The target is a bacterial HPr domain-containing protein.

Target sequence: METLNVSKKVMVQNAQGLHARPADLFVKTANRYSSSIEVTKGSETVDGKSILNILTLAAEQGTELEIHAIGDDANEALAALTELFEQGFE

Starting binder: SVTQKEVDEVFDKMEKKIDVKLANPGELTDKSVNELNSELAGLAFKYIDLTRDDPKLQRRVVRLTTKLALKIQRLFRIRRRQKKATGENQ

The predicted pose of the binder on its target:
Amino acid sequence: METLNVSKKVMVQNAQGLHARPADLFVKTANRYSSSIEVTKGSETVDGKSILNILTLAAEQGTELEIHAIGDDANEALAALTELFEQGFE
Amino acid sequence: SVTQKEVDEVFDKMEKKIDVKLANPGELTDKSVNELNSELAGLAFKYIDLTRDDPKLQRRVVRLTTKLALKIQRLFRIRRRQKKATGENQ
């Protein structure tokens, strides 16, 4: 019996960064999955399911982040969240 | 739709609640800090949505939310130190 533990680096490509609607979309998407989600910027790691944590991360355009997902649906969660970044939160 | 005056009034009231707790740290409990955190998160979700068609006001909502989230982080740190000092489990 194994719990999946996966991660992937993403780049903030959109001009507004991870604020307002992108942050809302990220958090709502993350909350669709049972896996724990963490987002790391540099040495700072925050809960990806918390709108307040995501906003305080202050990830601007050009920032590299790492998304960590742990749980049974971790691959699905990571794929969905990565796609948001690849599409610029459009 | 909402106005900047309404946004400022709502977030000013929230800030005053947080500042009262910062000024009276002996009255902090895990419950009181968690309730402030949940209230701010609710305001953030609500006002990011309400300002979706007013980008300047929405950016102001984000800045105000982030400022207050950082103050709540200070409350969590104070509470953690209090529990360590009294031997109370965190």
């Amino acid at each position: 019996m194994e719990t999946l533990n996966v991660s992937k680096k993403v780049m903030v490509q959109n001009a507004q960064g991870l604020h307002a609607r992108p942050a809302d979309l990220f958090v709502k998407t993350a909350n669709r999955y049972s896996s724990s989600i963490e987002v790391t910027k540099g040495s700072e790691t925050v809960d990806g399911k918390s709108i307040l944590n995501i906003l305080t991360l202050a990830a601007e355009q050009g920032t590299e982040l790492e998304i960590h997902a742990i749980g049974d649906d971790a691959n699905e969660a990571l794929a969905a969240l990565t796609e948001l970044f690849e599409q610029g939160f459009e | 739709s909402v106005t900047q005056k309404e946004v400022d009034e709502v977030f000013d009231k929230m800030e005053k609640k947080i500042d009262v707790k910062l000024a009276n740290p002996g009255e902090l409990t895990d419950k009181s800090v968690n309730e402030l955190n949940s209230e701010l998160a609710g305001l953030a979700f609500k006002y990011i949505d309400l300002t979706r068609d007013d980008p300047k006001l929405q950016r102001r909502v984000v800045r105000l939310t982030t400022k207050l989230a950082l103050k709540i982080q200070r409350l969590f740190r104070i509470r953690r130190r209090q529990k360590k000092a009294t031997g109370e489990n965190q």

All structures and effects described here come from computation, and none has been measured experimentally.

The first step is A41L/A44V in binder helix 2, where A41 rests against target L52 and A44 only grazes it. The pair is predicted to be strongly deleterious. No reliable binding mode emerges, possibly because the larger side chains crowd L52, and the starting binder remains the working design.

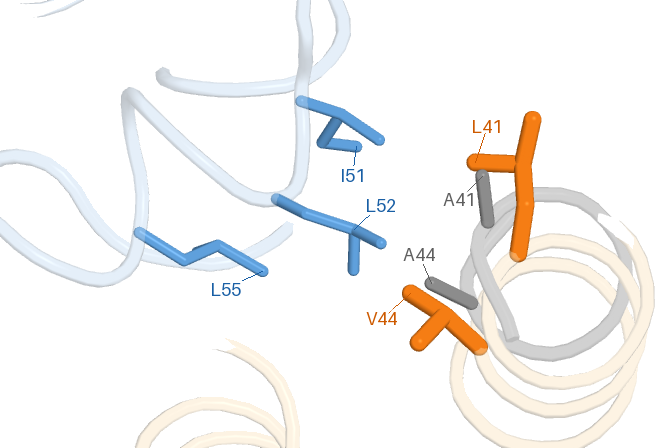
A41L/A44V near target I51, L52 and L55, with old side chains in gray, new ones in orange and target residues in blue. These views use one predicted model apiece and draw its polar contacts as dashes; the text counts only contacts that most of the models share.

Next, T66I replaces a helix 3 threonine that lies against target T56. Predicted affinity is higher, and the edit enters the working design. I66 contacts target L55 instead. Isoleucine keeps threonine's branched shape without its hydroxyl, which probably suits this nonpolar neighbor.

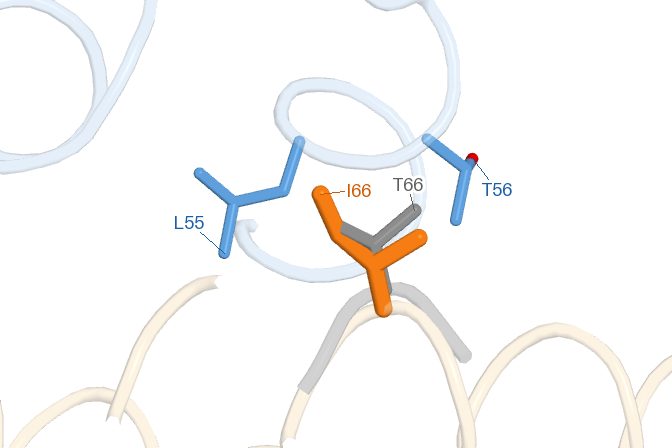
T66I with target L55 and T56.

L40I/I48H/I66R alters three residues that contact target L52, A20 and L55, respectively. The variant is far inferior by the score and is discarded. I40 still meets L52 and H48 touches A20 and L55, while R66 forms a salt bridge with target E44, contacts target T56 and hydrogen-bonds to its backbone. However, the binder shifts, separating its A41 from target L52 and its F45 from target K28 and I51. The new polar bonds apparently fail to offset the lost packing.

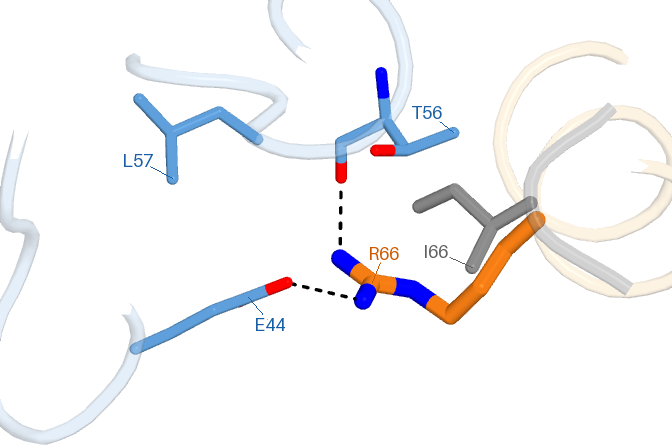
I66R with target E44, T56 and L57, the old binder superimposed on the new pose.

In A41T/T65I, the original alanine sits against target L52 and the threonine against target L55. This step is predicted to boost binding, and both edits are kept. I65 retains the L55 contact, T41 only brushes target I51 and L52, and binder A69 loses its contact with L52. A second isoleucine beside L55 plausibly improves nonpolar burial, although neither edit is tested alone.

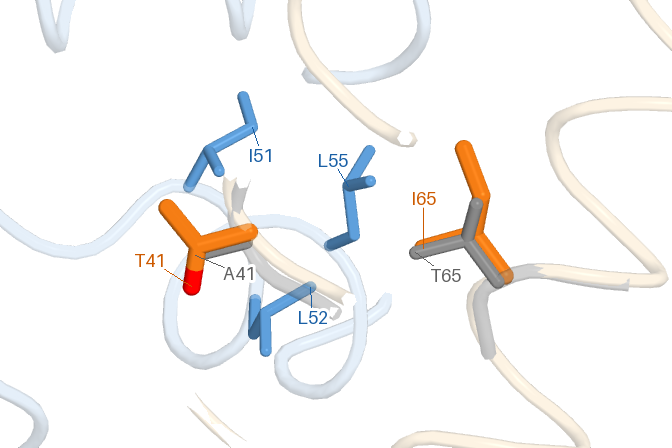
T65I and A41T with target I51, L52 and L55.

D19N/N24H/N37D changes two residues with no lasting target contact, in helix 1 and a loop, along with helix 2 residue N37, which grazes target L52. The set is predicted to be neutral and is not adopted. D37 touches L52 just as lightly and the other two stay clear, consistent with a peripheral role.

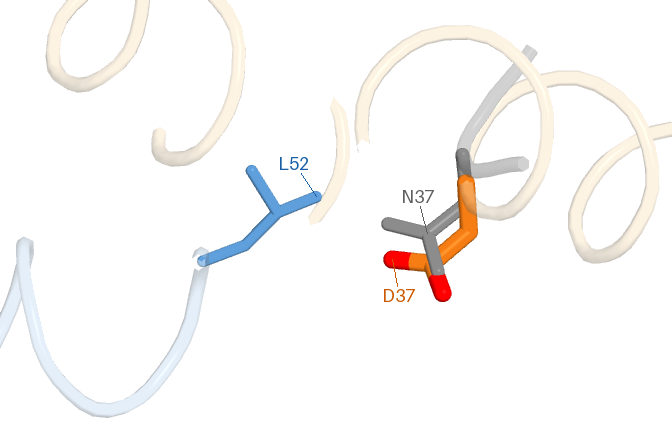
N37D beside target L52.

Q58M/L70T acts on helix 3, where Q58 contacts target A20 and L70 now only skims target T56. Predicted affinity is essentially unchanged, so the working design stands. M58 reaches target R21 as well as A20, and binder A69 regains L52, but T70 makes no stable contact and binder I48 loses A20. These gains and losses may cancel.

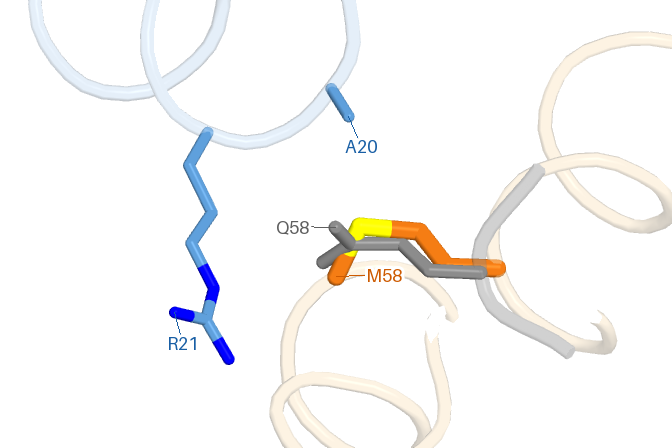
Q58M with target A20 and R21.

The next step, T41Y/I66F/Q73N, replaces T41 at the edge of target I51 and L52, I66 against target L55, and Q73, which lightly touches target T56. It is expected to hurt binding severely and is rejected. The model finds no dependable placement for the binder. Two new aromatic rings may be too bulky for this face, though their effects cannot be separated from each other or from Q73N.

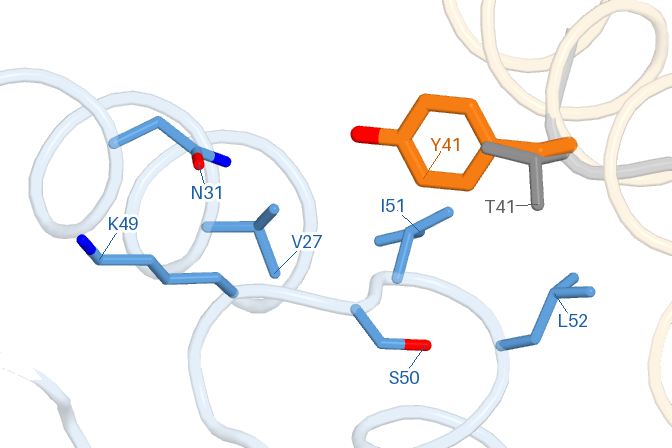
T41Y with target V27, N31, K49, S50, I51 and L52, the variant overlaid on the earlier design's pose.

V62Y/Q73N combines the same edit near target T56 with replacement of a helix 3 valine lying against target A20. Predicted affinity is lower, and neither edit is retained. N73 still grazes T56, while Y62 contacts target A20 and L55 and hydrogen-bonds to the A20 backbone. Binder I48 and Q58 both lose A20, suggesting that the ring displaces them. Binder D49 gains a salt bridge with target K28 but also approaches the like charge of target D24, as binder R52 does with K28.

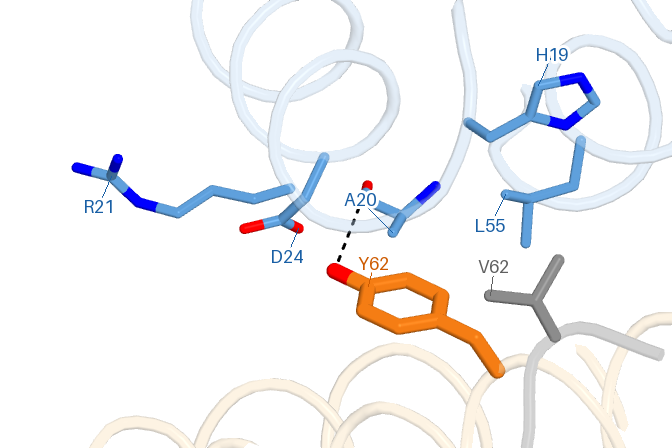
V62Y with target H19, A20, R21, D24 and L55.

A44M/Q58A edits an alanine that brushes target I51 and L52 and a glutamine that contacts target A20. The pair is predicted to diminish binding sharply and is dropped. No convincing complex forms in the model. As with A44V, a larger side chain at binder position 44 may not fit, although shortening Q58 could also contribute.

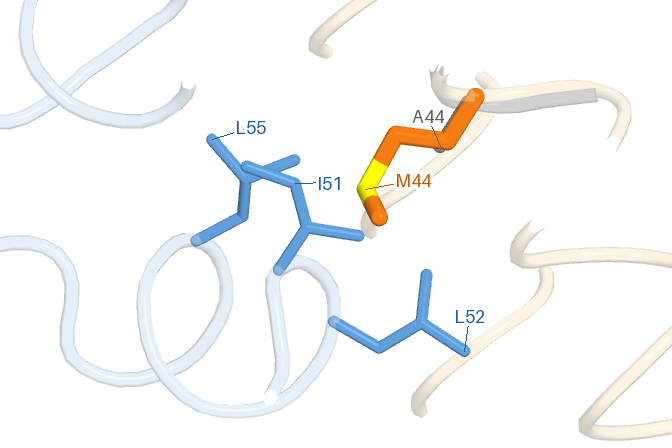
A44M with target I51, L52 and L55, the variant overlaid on the earlier design's pose.

In N37I/T41Y/I66F, N37 and T41 both lightly touch target L52, T41 also skims target I51, and I66 contacts target L55. The combination is predicted to be highly deleterious and is set aside. Its binding mode is uncertain. The recurrence of this result with T41Y/I66F points to one or both rings and suggests that hydrophobicity alone is not enough.

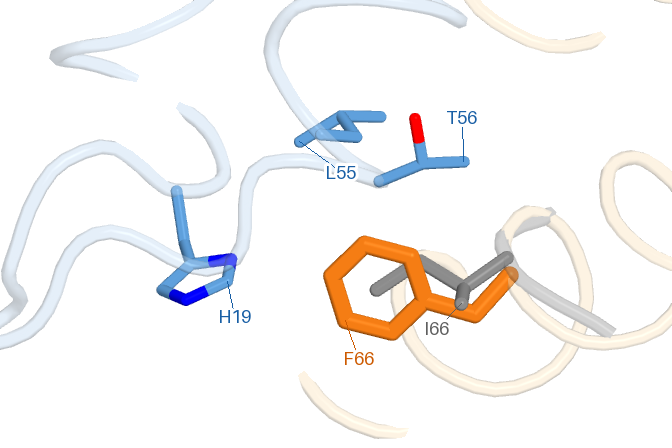
I66F with target H19, L55 and T56, the variant overlaid on the earlier design's pose.

N37T/I48V modifies helix 2, where N37 grazes target L52 and I48 rests on target A20. Predicted affinity is much lower, leaving the working design unchanged. These modest substitutions yield no reliable pose. Valine may be too short to reach A20, but I48 also loses that contact in the neutral Q58M/L70T step, so the contacts do not fully explain the drop.

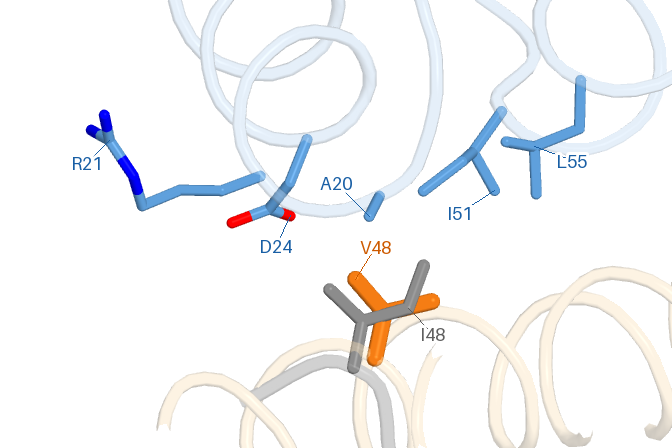
I48V with target A20, R21, D24, I51 and L55.

I66F/Q73T replaces the isoleucine against target L55 and the glutamine skimming target T56. By the score it is markedly inferior, and it is not carried forward. F66 contacts T56 in place of L55, and T73 has no stable partner. Every variant containing F66 fares poorly, suggesting that the ring fits this site less well than isoleucine, although it is never tested alone.

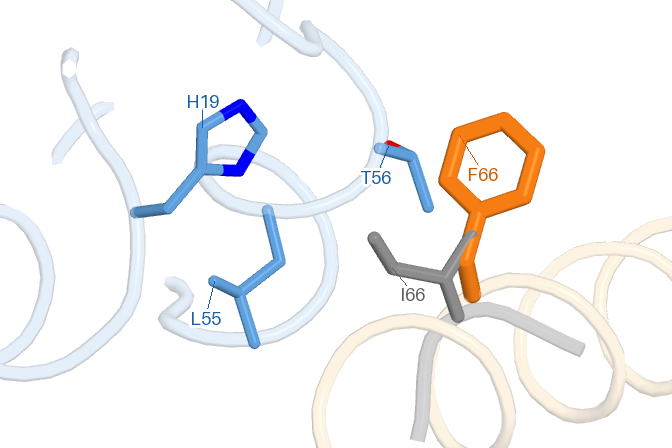
I66F with target H19, L55 and T56.

N37D/Q73F/F76Q changes N37 and Q73, which lightly touch target L52 and T56, respectively, and helix 3 residue F76, which has no lasting contact. The step is predicted to be beneficial, and all three edits join the working design. F73 lies across target L52, N53 and T56, while binder A44 settles against target I51 and binder A69 regains L52. D37 remains marginal and Q76 stays clear. The ring's broad contact is the likeliest source of the gain, though no variant isolates it.

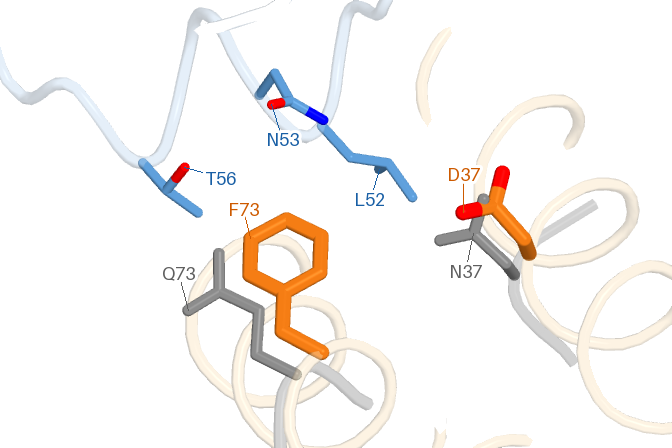
Q73F and N37D with target L52, N53 and T56.

D49A/R52E alters two charged binder residues, in helix 2 and the following loop, neither in steady contact with the target. It is expected neither to help nor to hurt and is not kept. The replacements also stay clear, and although binder A44 loses target I51, these charges appear to matter little in this pose.

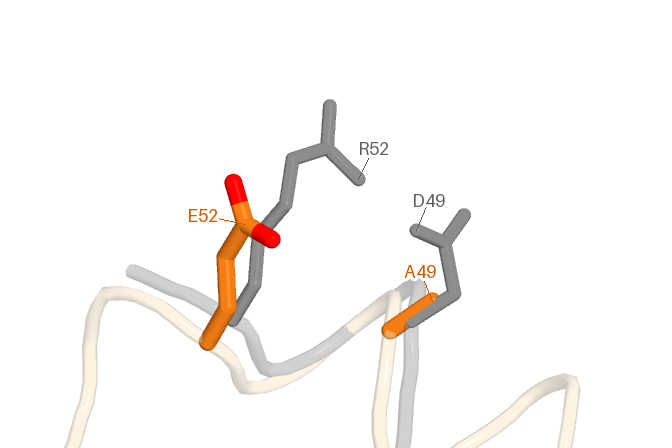
R52E and D49A, with no target residue close enough to be drawn.

K13A/S38A/K67R edits one residue in each helix, none with a persistent target contact. Predicted affinity is about the same, and the working design is retained. The new side chains likewise make no stable contact, which probably accounts for the lack of effect.

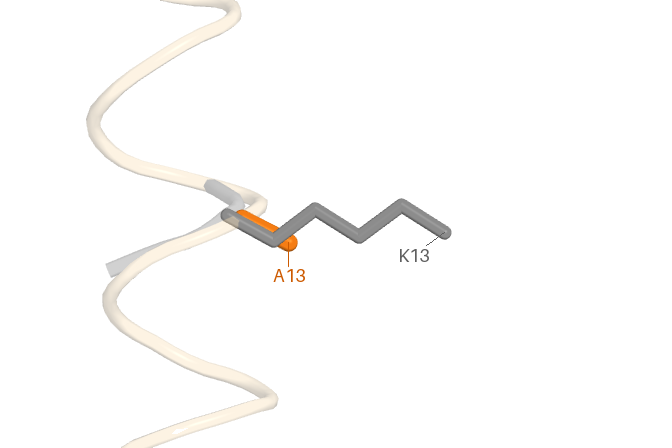
K13A, with no target residue close enough to be drawn.

F45L/I66E/F73Y replaces F45, which spans target V27, K28 and I51, I66 against target L55, and F73 across target L52, N53 and T56. The step is predicted to diminish binding greatly and is rejected. No trustworthy pose remains. A smaller side chain at 45, a charge beside L55 and an added hydroxyl at 73 could each disrupt nonpolar packing.

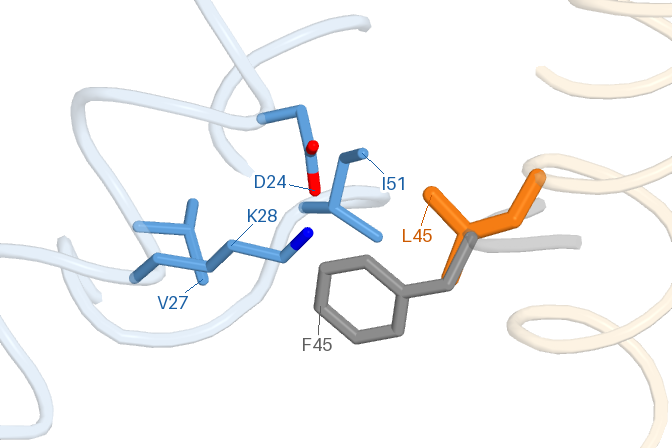
F45L with target D24, V27, K28 and I51.

The best design carries N37D/A41T/T65I/T66I/Q73F/F76Q. It is far superior to the starting binder by the score, and its interface is modelled with confidence.

Final binder: SVTQKEVDEVFDKMEKKIDVKLANPGELTDKSVNELDSELTGLAFKYIDLTRDDPKLQRRVVRLIIKLALKIFRLQRIRRRQKKATGENQ

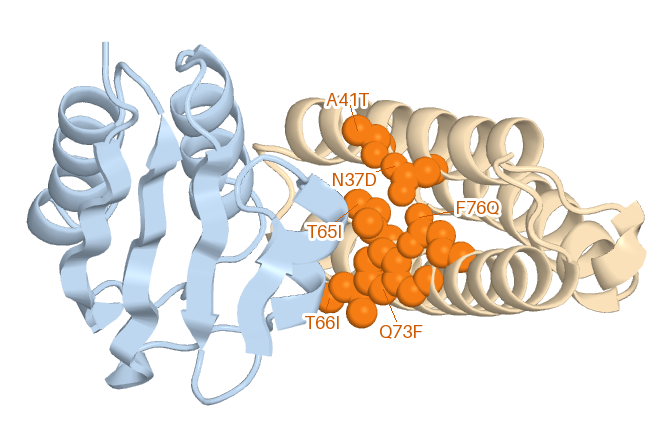
The final complex, with the target in pale blue, the binder in pale orange and side chains that differ from the start as orange spheres.

For this target, the predictions favor closely fitted, mostly nonpolar side chains on binder helices 2 and 3. Target L55 is best served by isoleucines at binder positions 65 and 66, with the clearest evidence at 66. Binder L40 and A69 meet target L52, binder L70 meets target T56, and phenylalanine at 73 covers both along with target N53. Binder F45 spans target V27, K28 and I51, while binder I48, Q58 and V62 surround target A20.

The predictions also favor small side chains at binder positions 41 and 44, such as threonine and alanine. They disfavor bulk there, aromatic or charged residues at 66, tyrosine at 62 and replacement of I48, although each of these warnings rests on combined edits. New salt bridges and hydrogen bonds do not raise predicted affinity where existing packing is lost, and steps confined to the periphery leave it about the same.